A nanobody against small ribosomal subunit protein bS16

The nanobody covers a stretch of bS16 in which several strands, a helix and adjoining loops bring nonpolar side chains together with polar and charged ones. The target comes from an Elusimicrobiota bacterium. All structures here are computed, and every verdict on binding rests on a prediction for the interface, with nothing measured.

Target sequence: MAVIIRLQRVGKKNRPMFRIVAIEKSAAAKGKPIEILGIYDPIKKIGQLNFEKYESWIKNGAMVSDTMKSLYKRLLKNKNVEKEIISAISPSSLSNTNPSHTNNKEEVK

Starting nanobody: QVQLQESGGGLEQAGDSLRLSCAASGLTSSTYAAGWFRQAPGKEREFVAYINLEIGVAYYTNSVKGRFTISRDNAKNTVYLQMNSLKPEDTAVYYCARTNSPFIALKEEDYDYWGQGTQVTVSS

Folding the sequences together gives this model.
Amino acid sequence: MAVIIRLQRVGKKNRPMFRIVAIEKSAAAKGKPIEILGIYDPIKKIGQLNFEKYESWIKNGAMVSDTMKSLYKRLLKNKNVEKEIISAISPSSLSNTNPSHTNNKEEVK
Amino acid sequence: QVQLQESGGGLEQAGDSLRLSCAASGLTSSTYAAGWFRQAPGKEREFVAYINLEIGVAYYTNSVKGRFTISRDNAKNTVYLQMNSLKPEDTAVYYCARTNSPFIALKEEDYDYWGQGTQVTVSS
Repeated sequence: MAVIIRLQRVGKKNRPMFRIVAIEKSAAAKGKPIEILGIYDPIKKIGQLNFEKYESWIKNGAMVSDTMKSLYKRLLKNKNVEKEIISAISPSSLSNTNPSHTNNKEEVK
Repeated sequence: QVQLQESGGGLEQAGDSLRLSCAASGLTSSTYAAGWFRQAPGKEREFVAYINLEIGVAYYTNSVKGRFTISRDNAKNTVYLQMNSLKPEDTAVYYCARTNSPFIALKEEDYDYWGQGTQVTVSS
């Protein structure tokens, strides 16, 4: 049985939202998903994805809609930004503790 | 109006566990995410944990990852923070917060509603 990952519209007419779902390819547009993997706000153009579950479905042969392929790339970039934000807001978020990619500009004066 | 109330704080020994609760009232159906922040004496308030209330994706600050677990009971509009393997550096006032954004919220300005805080003290 073929599974596809795609966007499924939810919410009210004047406040659309999308779920990112794993669903049988033959299912109706509003059919019951096998699993809900994420959410996307098309008005604010931001979203969240459970990447581990998404990648597990891909490894098991799931297809991906063209719209979801584009959204995935955007969400993956956001994941990297989120990781950097978490590092920055920790107790060492004063920018003087940046071991990952900050060059030797400190004390250059 | 939305009101958040933390409970469950107290004095614990290092290595012990403690569970904080954050009950919400006055919510509409559009509160999408919750978080916990903490403020230790003499320090700025810092992010601890986040959960998306719909899809259950959670994030943690690095110093608590593996020790703390955020969870929710949507039927009771309550969010929990299970704090295991407590350390003296976990001593802080813990605040719960909620946001109308359905997406990740890691900074104080991302949150719309705040509790008044509950003290957690961990002695060695």

Residues are numbered sequentially along each chain, with no antibody numbering scheme. Each round is compared with the parent sequence, the most favored design up to that point, which at first is the starting nanobody.

Round 1 changes the binder's phenylalanine 103 to serine, and the predicted association with the target is disfavored relative to the parent sequence. Phe103, in CDR3, lies against the target's Asp41 and Ile46, whereas the serine variant cannot be placed with confidence. A small polar side chain probably leaves Ile46 without a nonpolar partner.

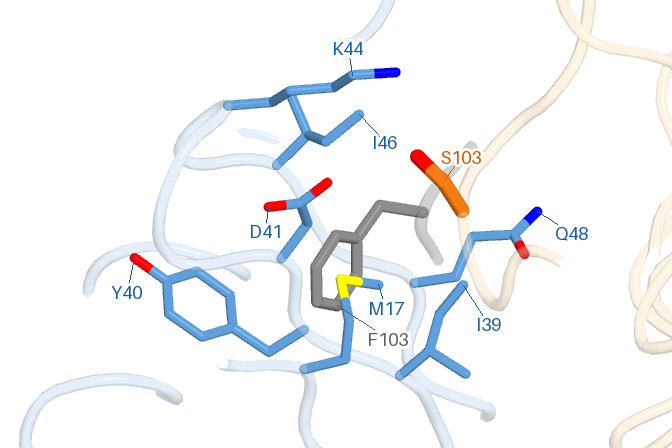
Phenylalanine 103 to serine near the target's Asp41, Lys44 and Ile46, with the old side chain gray, the new one orange and target residues blue. In every panel, a dashed line is a polar contact in that particular model; some don't hold up in repeat predictions, and the text doesn't count them.

Round 2 pairs proline 102 to asparagine with phenylalanine 103 to tyrosine, and with both present the binder's hold is expected to loosen. In the parent, Pro102 rests on the target's Met17, beside the Phe103 contacts. The variant has no reliable pose. Both replacements add polar groups opposite partly nonpolar surface, and losing proline may make CDR3 more flexible, but their effects cannot be separated.

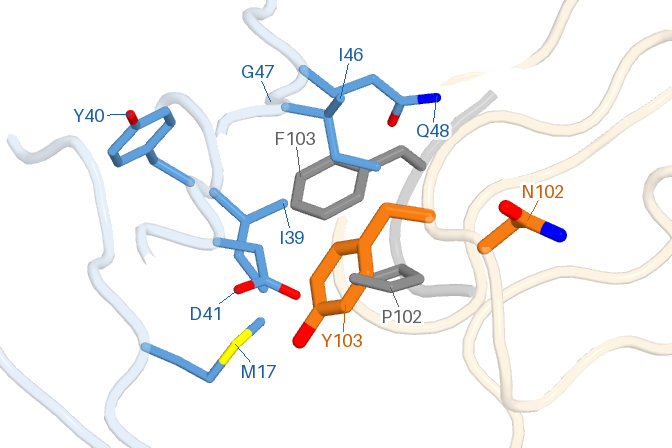
Proline 102 to asparagine and phenylalanine 103 to tyrosine, overlaid on the earlier pose near the target's Met17, Asp41 and Ile46.

In round 3, tyrosine 50 to leucine destabilizes the modeled complex. The binder's Tyr50, in CDR2, both leans on the target's Gln48 and forms a hydrogen bond with it. Leucine has neither the ring nor the hydroxyl, so it may be a poor substitute, though the variant's placement is too uncertain to show what is lost.

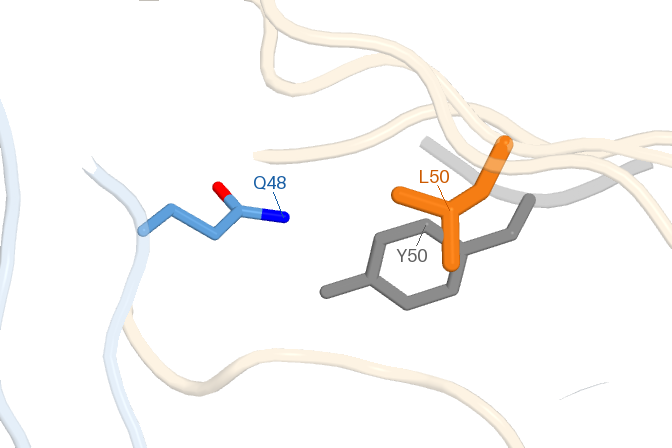
Tyrosine 50 to leucine beside the target's Gln48.

For the binder carrying tyrosine 59 to arginine, in round 4, the predicted association is strongly favored over the parent. This CDR2 position faces the target's helix, where Tyr59 forms a hydrogen bond with Glu82 and sits against Ile86. Arg59 turns the hydrogen bond into a salt bridge and keeps the Ile86 contact. Arginine seems to suit the spot because its charged tip complements the glutamate while its long stem can cover nonpolar surface. This variant becomes the parent sequence.

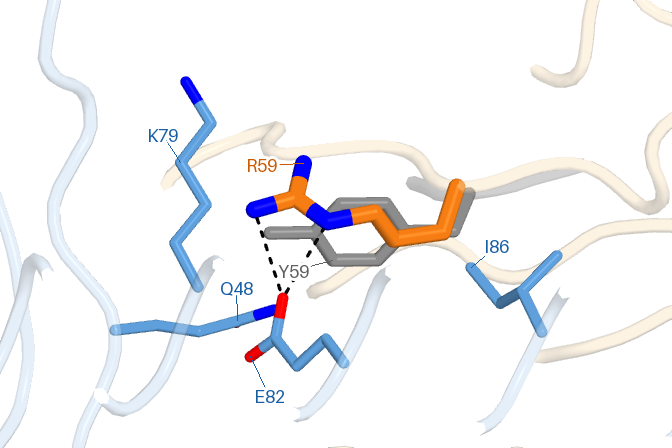
Tyrosine 59 to arginine near the target's Glu82 and Ile86.

Round 5 combines arginine 59 to lysine with phenylalanine 103 to tryptophan, and the predicted grip on the target weakens. Lys59 keeps the salt bridge to the target's Glu82 but gives up Ile86. Phe103 in this parent touches the target's Asp41, Lys44 and Ile46, while Trp103 leaves Lys44 and spreads onto Met17, Ile39 and Tyr40. The binder's Asn52 also loses its hydrogen bond to the target's Gln48. Either replacement could contribute, and the parent keeps Arg59.

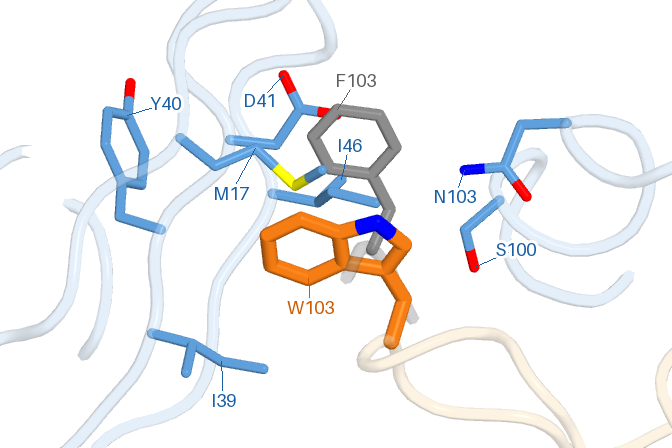
Phenylalanine 103 to tryptophan near the target's Met17, Ile39, Tyr40, Asp41 and Ile46.

When leucine 106 to proline is modeled in round 6, the complex is greatly destabilized. Leu106, in CDR3, nestles against Ile85 and Ile86 on the target's helix, but Pro106 only grazes Ile89 and the binder shifts. The binder's Ile104 moves from the target's Glu82 to Ile39, Tyr40 and Ile46, while Phe103 loses Asp41 and Asn52 loses its bond to Gln48. Proline probably lacks the reach of leucine and may also distort the loop.

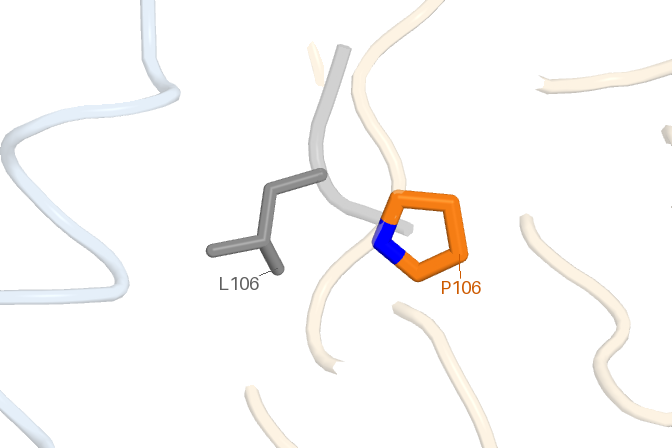
Leucine 106 to proline, with the old binder overlaid on the new pose and no target residue near enough to draw.

Round 7 makes the replacement of phenylalanine 103 to tryptophan alone, and the computed association is less favorable than the parent's. Trp103 retains the target's Asp41 and Ile46 and trades Lys44 for Met17 and Ile39. The hydrogen bond from the binder's Asn52 to Gln48 disappears again, suggesting that the larger ring disturbs the fit nearby. Since tryptophan is unfavorable by itself, round 5 does not establish that lysine at 59 carries a cost.

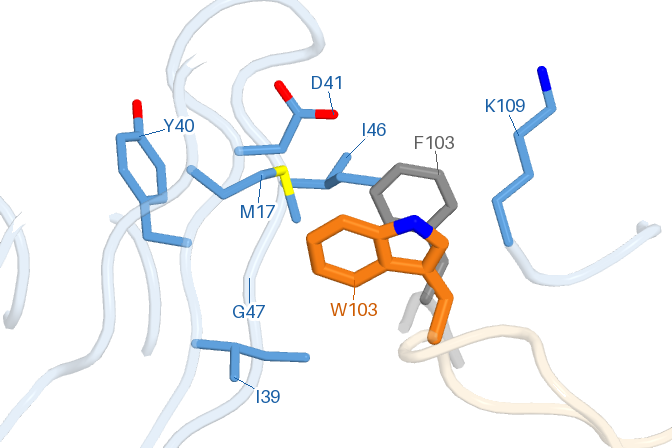
Phenylalanine 103 to tryptophan among the target's Met17, Ile39, Asp41 and Ile46.

Round 8 introduces tyrosine 50 to glycine and asparagine 52 to glutamine, and the binder's hold is predicted to loosen greatly. Both original CDR2 residues form hydrogen bonds with the target's Gln48, and no dependable pose emerges without them. Glycine removes a bulky side chain and glutamine carries the amide farther out. Either could upset this part of the binder.

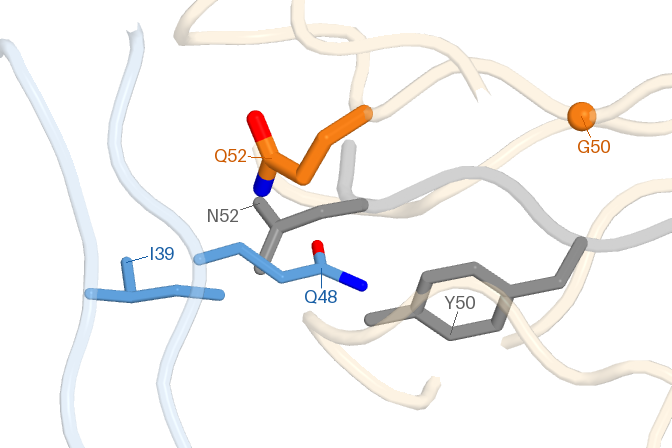
Tyrosine 50 to glycine and asparagine 52 to glutamine near the target's Ile39 and Gln48.

In round 9, leucine 106 to glutamate leaves the modeled complex far less stable. The parent's leucine covers the target's Ile85 and Ile86, while the variant's position on the target is unresolved. A carboxylate would be poorly accommodated against these isoleucines and might also be repelled by the target's nearby Glu82.

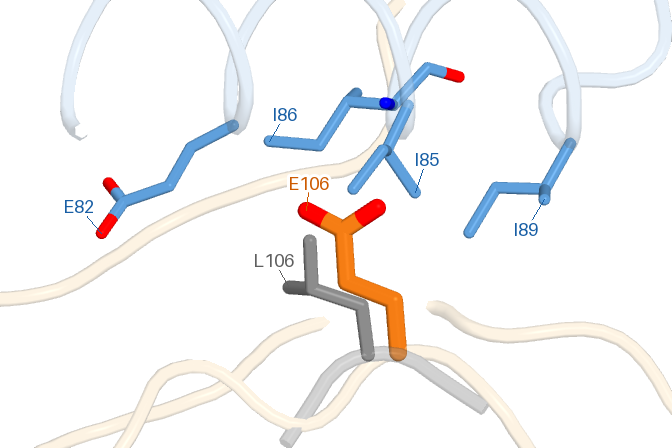
Leucine 106 to glutamate, overlaid on the earlier pose near the target's Glu82, Ile85, Ile86 and Ile89.

With phenylalanine 103 to leucine, in round 10, the predicted association is favored over the parent. Leu103 keeps the target's Asp41 and Ile46 and lets go of Lys44. Elsewhere in CDR3, Ile104 gains contact with the target's Gln48, and Leu106 with Glu82. Given the serine and tryptophan results, a medium-sized nonpolar side chain seems to cover Ile46 while letting the loop settle closer. Leu103 joins Arg59 in the parent sequence.

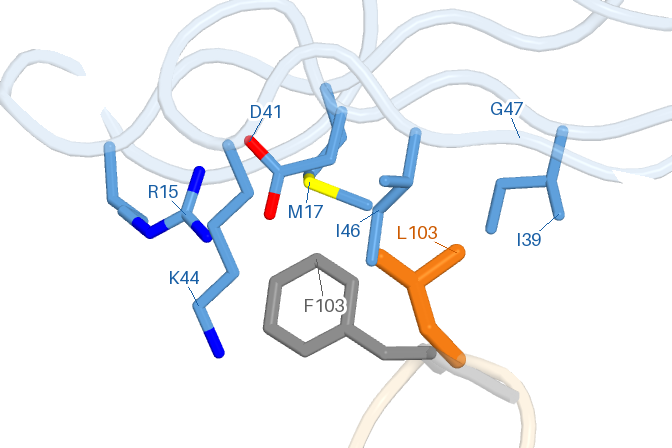
Phenylalanine 103 to leucine near the target's Asp41, Lys44 and Ile46.

Provided the round 11 replacements, alanine 33 to glycine and proline 102 to methionine, are present, the binder's hold is expected to tighten. Position 33, in CDR1, has no lasting target contact in either form. Met102 keeps proline's contact with the target's Met17 and extends to Ile39, a plausible fit for a flexible nonpolar chain. In CDR2, the backbone of Ile55 gains a hydrogen bond to the target's Asn50, while Tyr50 and Asn52 lose theirs to Gln48 and Tyr50 draws away from it. Glycine could act indirectly through loop shape, so neither replacement can take the credit alone. Both pass into the parent sequence.

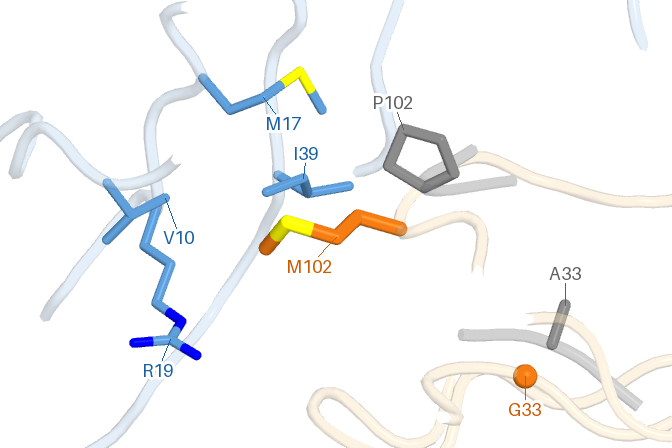
Alanine 33 to glycine and proline 102 to methionine, with the target's Val10, Met17, Arg19 and Ile39.

Round 12 changes valine 57 to threonine and leucine 103 to valine, which sharply destabilizes the computed complex. In CDR2, Thr57 keeps valine's contact with the target's Asn50 and adds a hydrogen bond to Gln48. Leu103 in this parent spans the target's Met17, Asp41 and Ile46, but the shorter Val103 reaches only Ile46. The binder repositions, with Tyr50 and Asn52 returning to Gln48 and Ile55 losing its backbone bond to Asn50. The added polar contacts apparently do not make up for the losses, though neither replacement is tested alone.

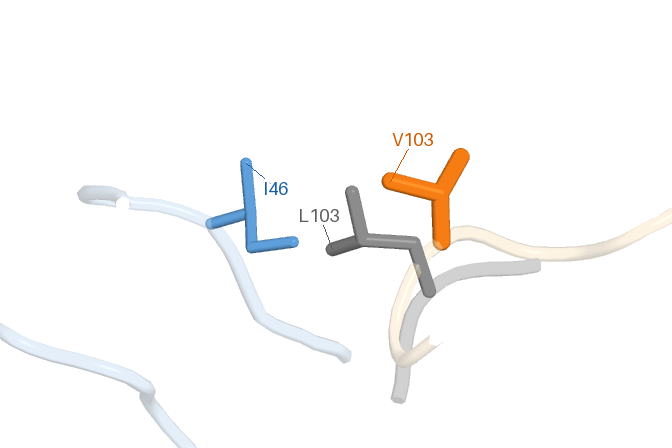
Leucine 103 to valine beside the target's Ile46, with the old binder overlaid on the new pose.

For isoleucine 104 to leucine, in round 13, the predicted association is on par with the parent. Both side chains lie against the target's Gln48 and Glu82, so this CDR3 position appears to tolerate a change in branching at the same size. The parent retains Ile104.

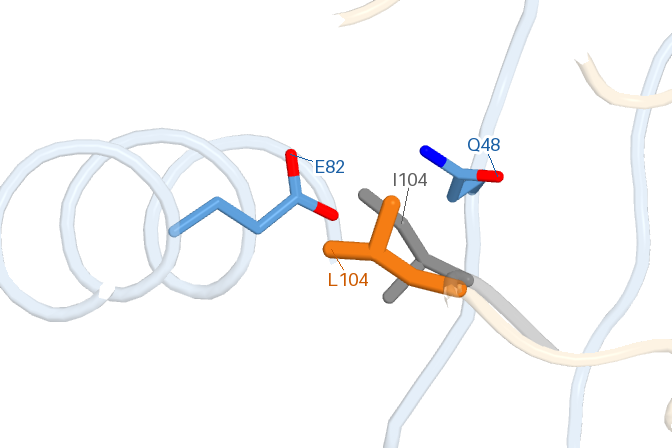
Isoleucine 104 to leucine near the target's Gln48 and Glu82.

Round 14 shortens leucine 106 to valine, and the binder's hold is expected to slacken greatly. Val106 keeps the target's Ile86 but exchanges Ile85 for Ile89. The binder's Tyr50 regains its hydrogen bond to Gln48, without rescuing the result. Together with proline and glutamate, valine suggests that this position needs leucine's reach and shape as well as its nonpolar character.

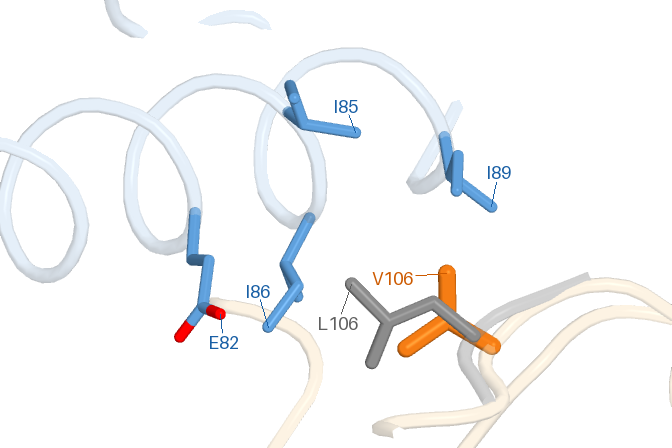
Leucine 106 to valine near the target's Ile85, Ile86 and Ile89.

When valine 57 to isoleucine and methionine 102 to tryptophan are modeled in round 15, the complex is severely destabilized. In the parent, Val57 touches the target's Asn50 and Met102 lies on Met17 and Ile39. The variant yields no trustworthy pose. Both replacements add bulk, so crowding at either site is possible.

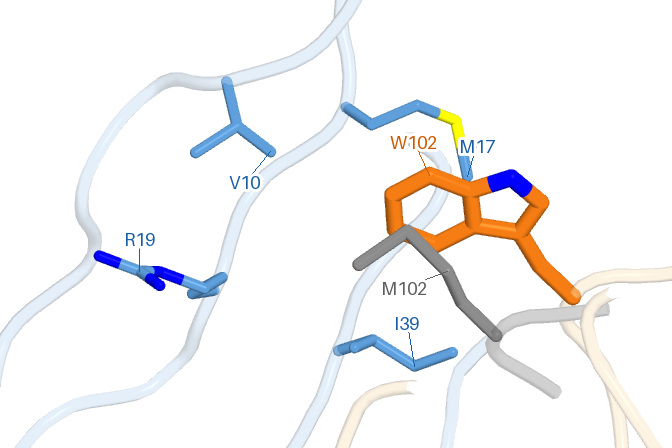
Methionine 102 to tryptophan near the target's Val10, Met17, Arg19 and Ile39.

In round 16, tyrosine 50 to phenylalanine is predicted to make the association less favorable than the parent's. The replacement removes only a hydroxyl, and both rings merely brush the target's Gln48. The contacts do not explain the difference.

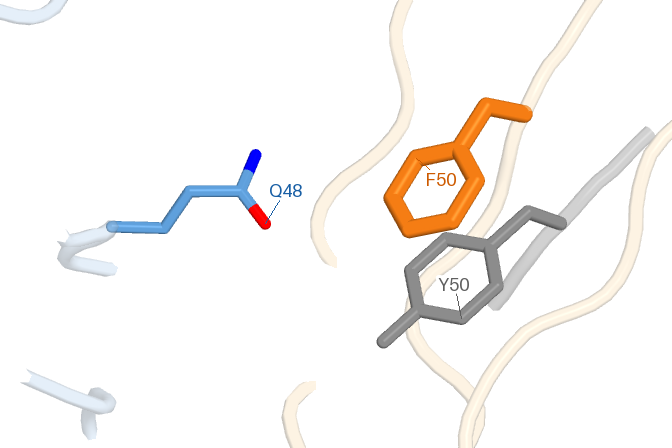
Tyrosine 50 to phenylalanine beside the target's Gln48.

The best design overall comes from round 11 and carries Gly33, Arg59, Met102 and Leu103. Its interface is modeled with confidence, and its predicted binding is far better than that of the starting nanobody.

Final nanobody: QVQLQESGGGLEQAGDSLRLSCAASGLTSSTYGAGWFRQAPGKEREFVAYINLEIGVARYTNSVKGRFTISRDNAKNTVYLQMNSLKPEDTAVYYCARTNSMLIALKEEDYDYWGQGTQVTVSS

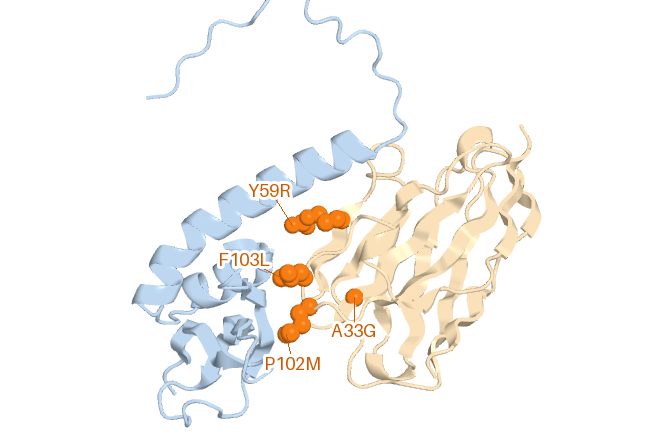
The whole final complex, with the target pale blue, the binder pale orange and side chains that differ from the start as orange spheres.

Along the target's helix, the predictions favor arginine at binder position 59, pairing with Glu82 while covering Ile86, and leucine at 106, against Ile85 and Ile86. Across the target's Met17, Ile39, Asp41 and Ile46, they favor moderately sized nonpolar side chains, with leucine at 103 and methionine at 102, the latter supported only together with Gly33. Position 104 accepts isoleucine or leucine, and position 50 fares best as tyrosine. The rest of the modeled interface is never varied on its own. The binder's Glu54 forms a salt bridge with the target's Arg19, Ile55 lies along Ile36 to Gly38 and Gln48, and Val57 meets Asn50, while framework residues Glu46 and Phe47 rest on Pro91 and Ile89. The predictions argue against shortening or charging position 106, against serine or tryptophan at 103, and against gaining hydrogen bonds to Gln48 at the expense of nonpolar fit in CDR3.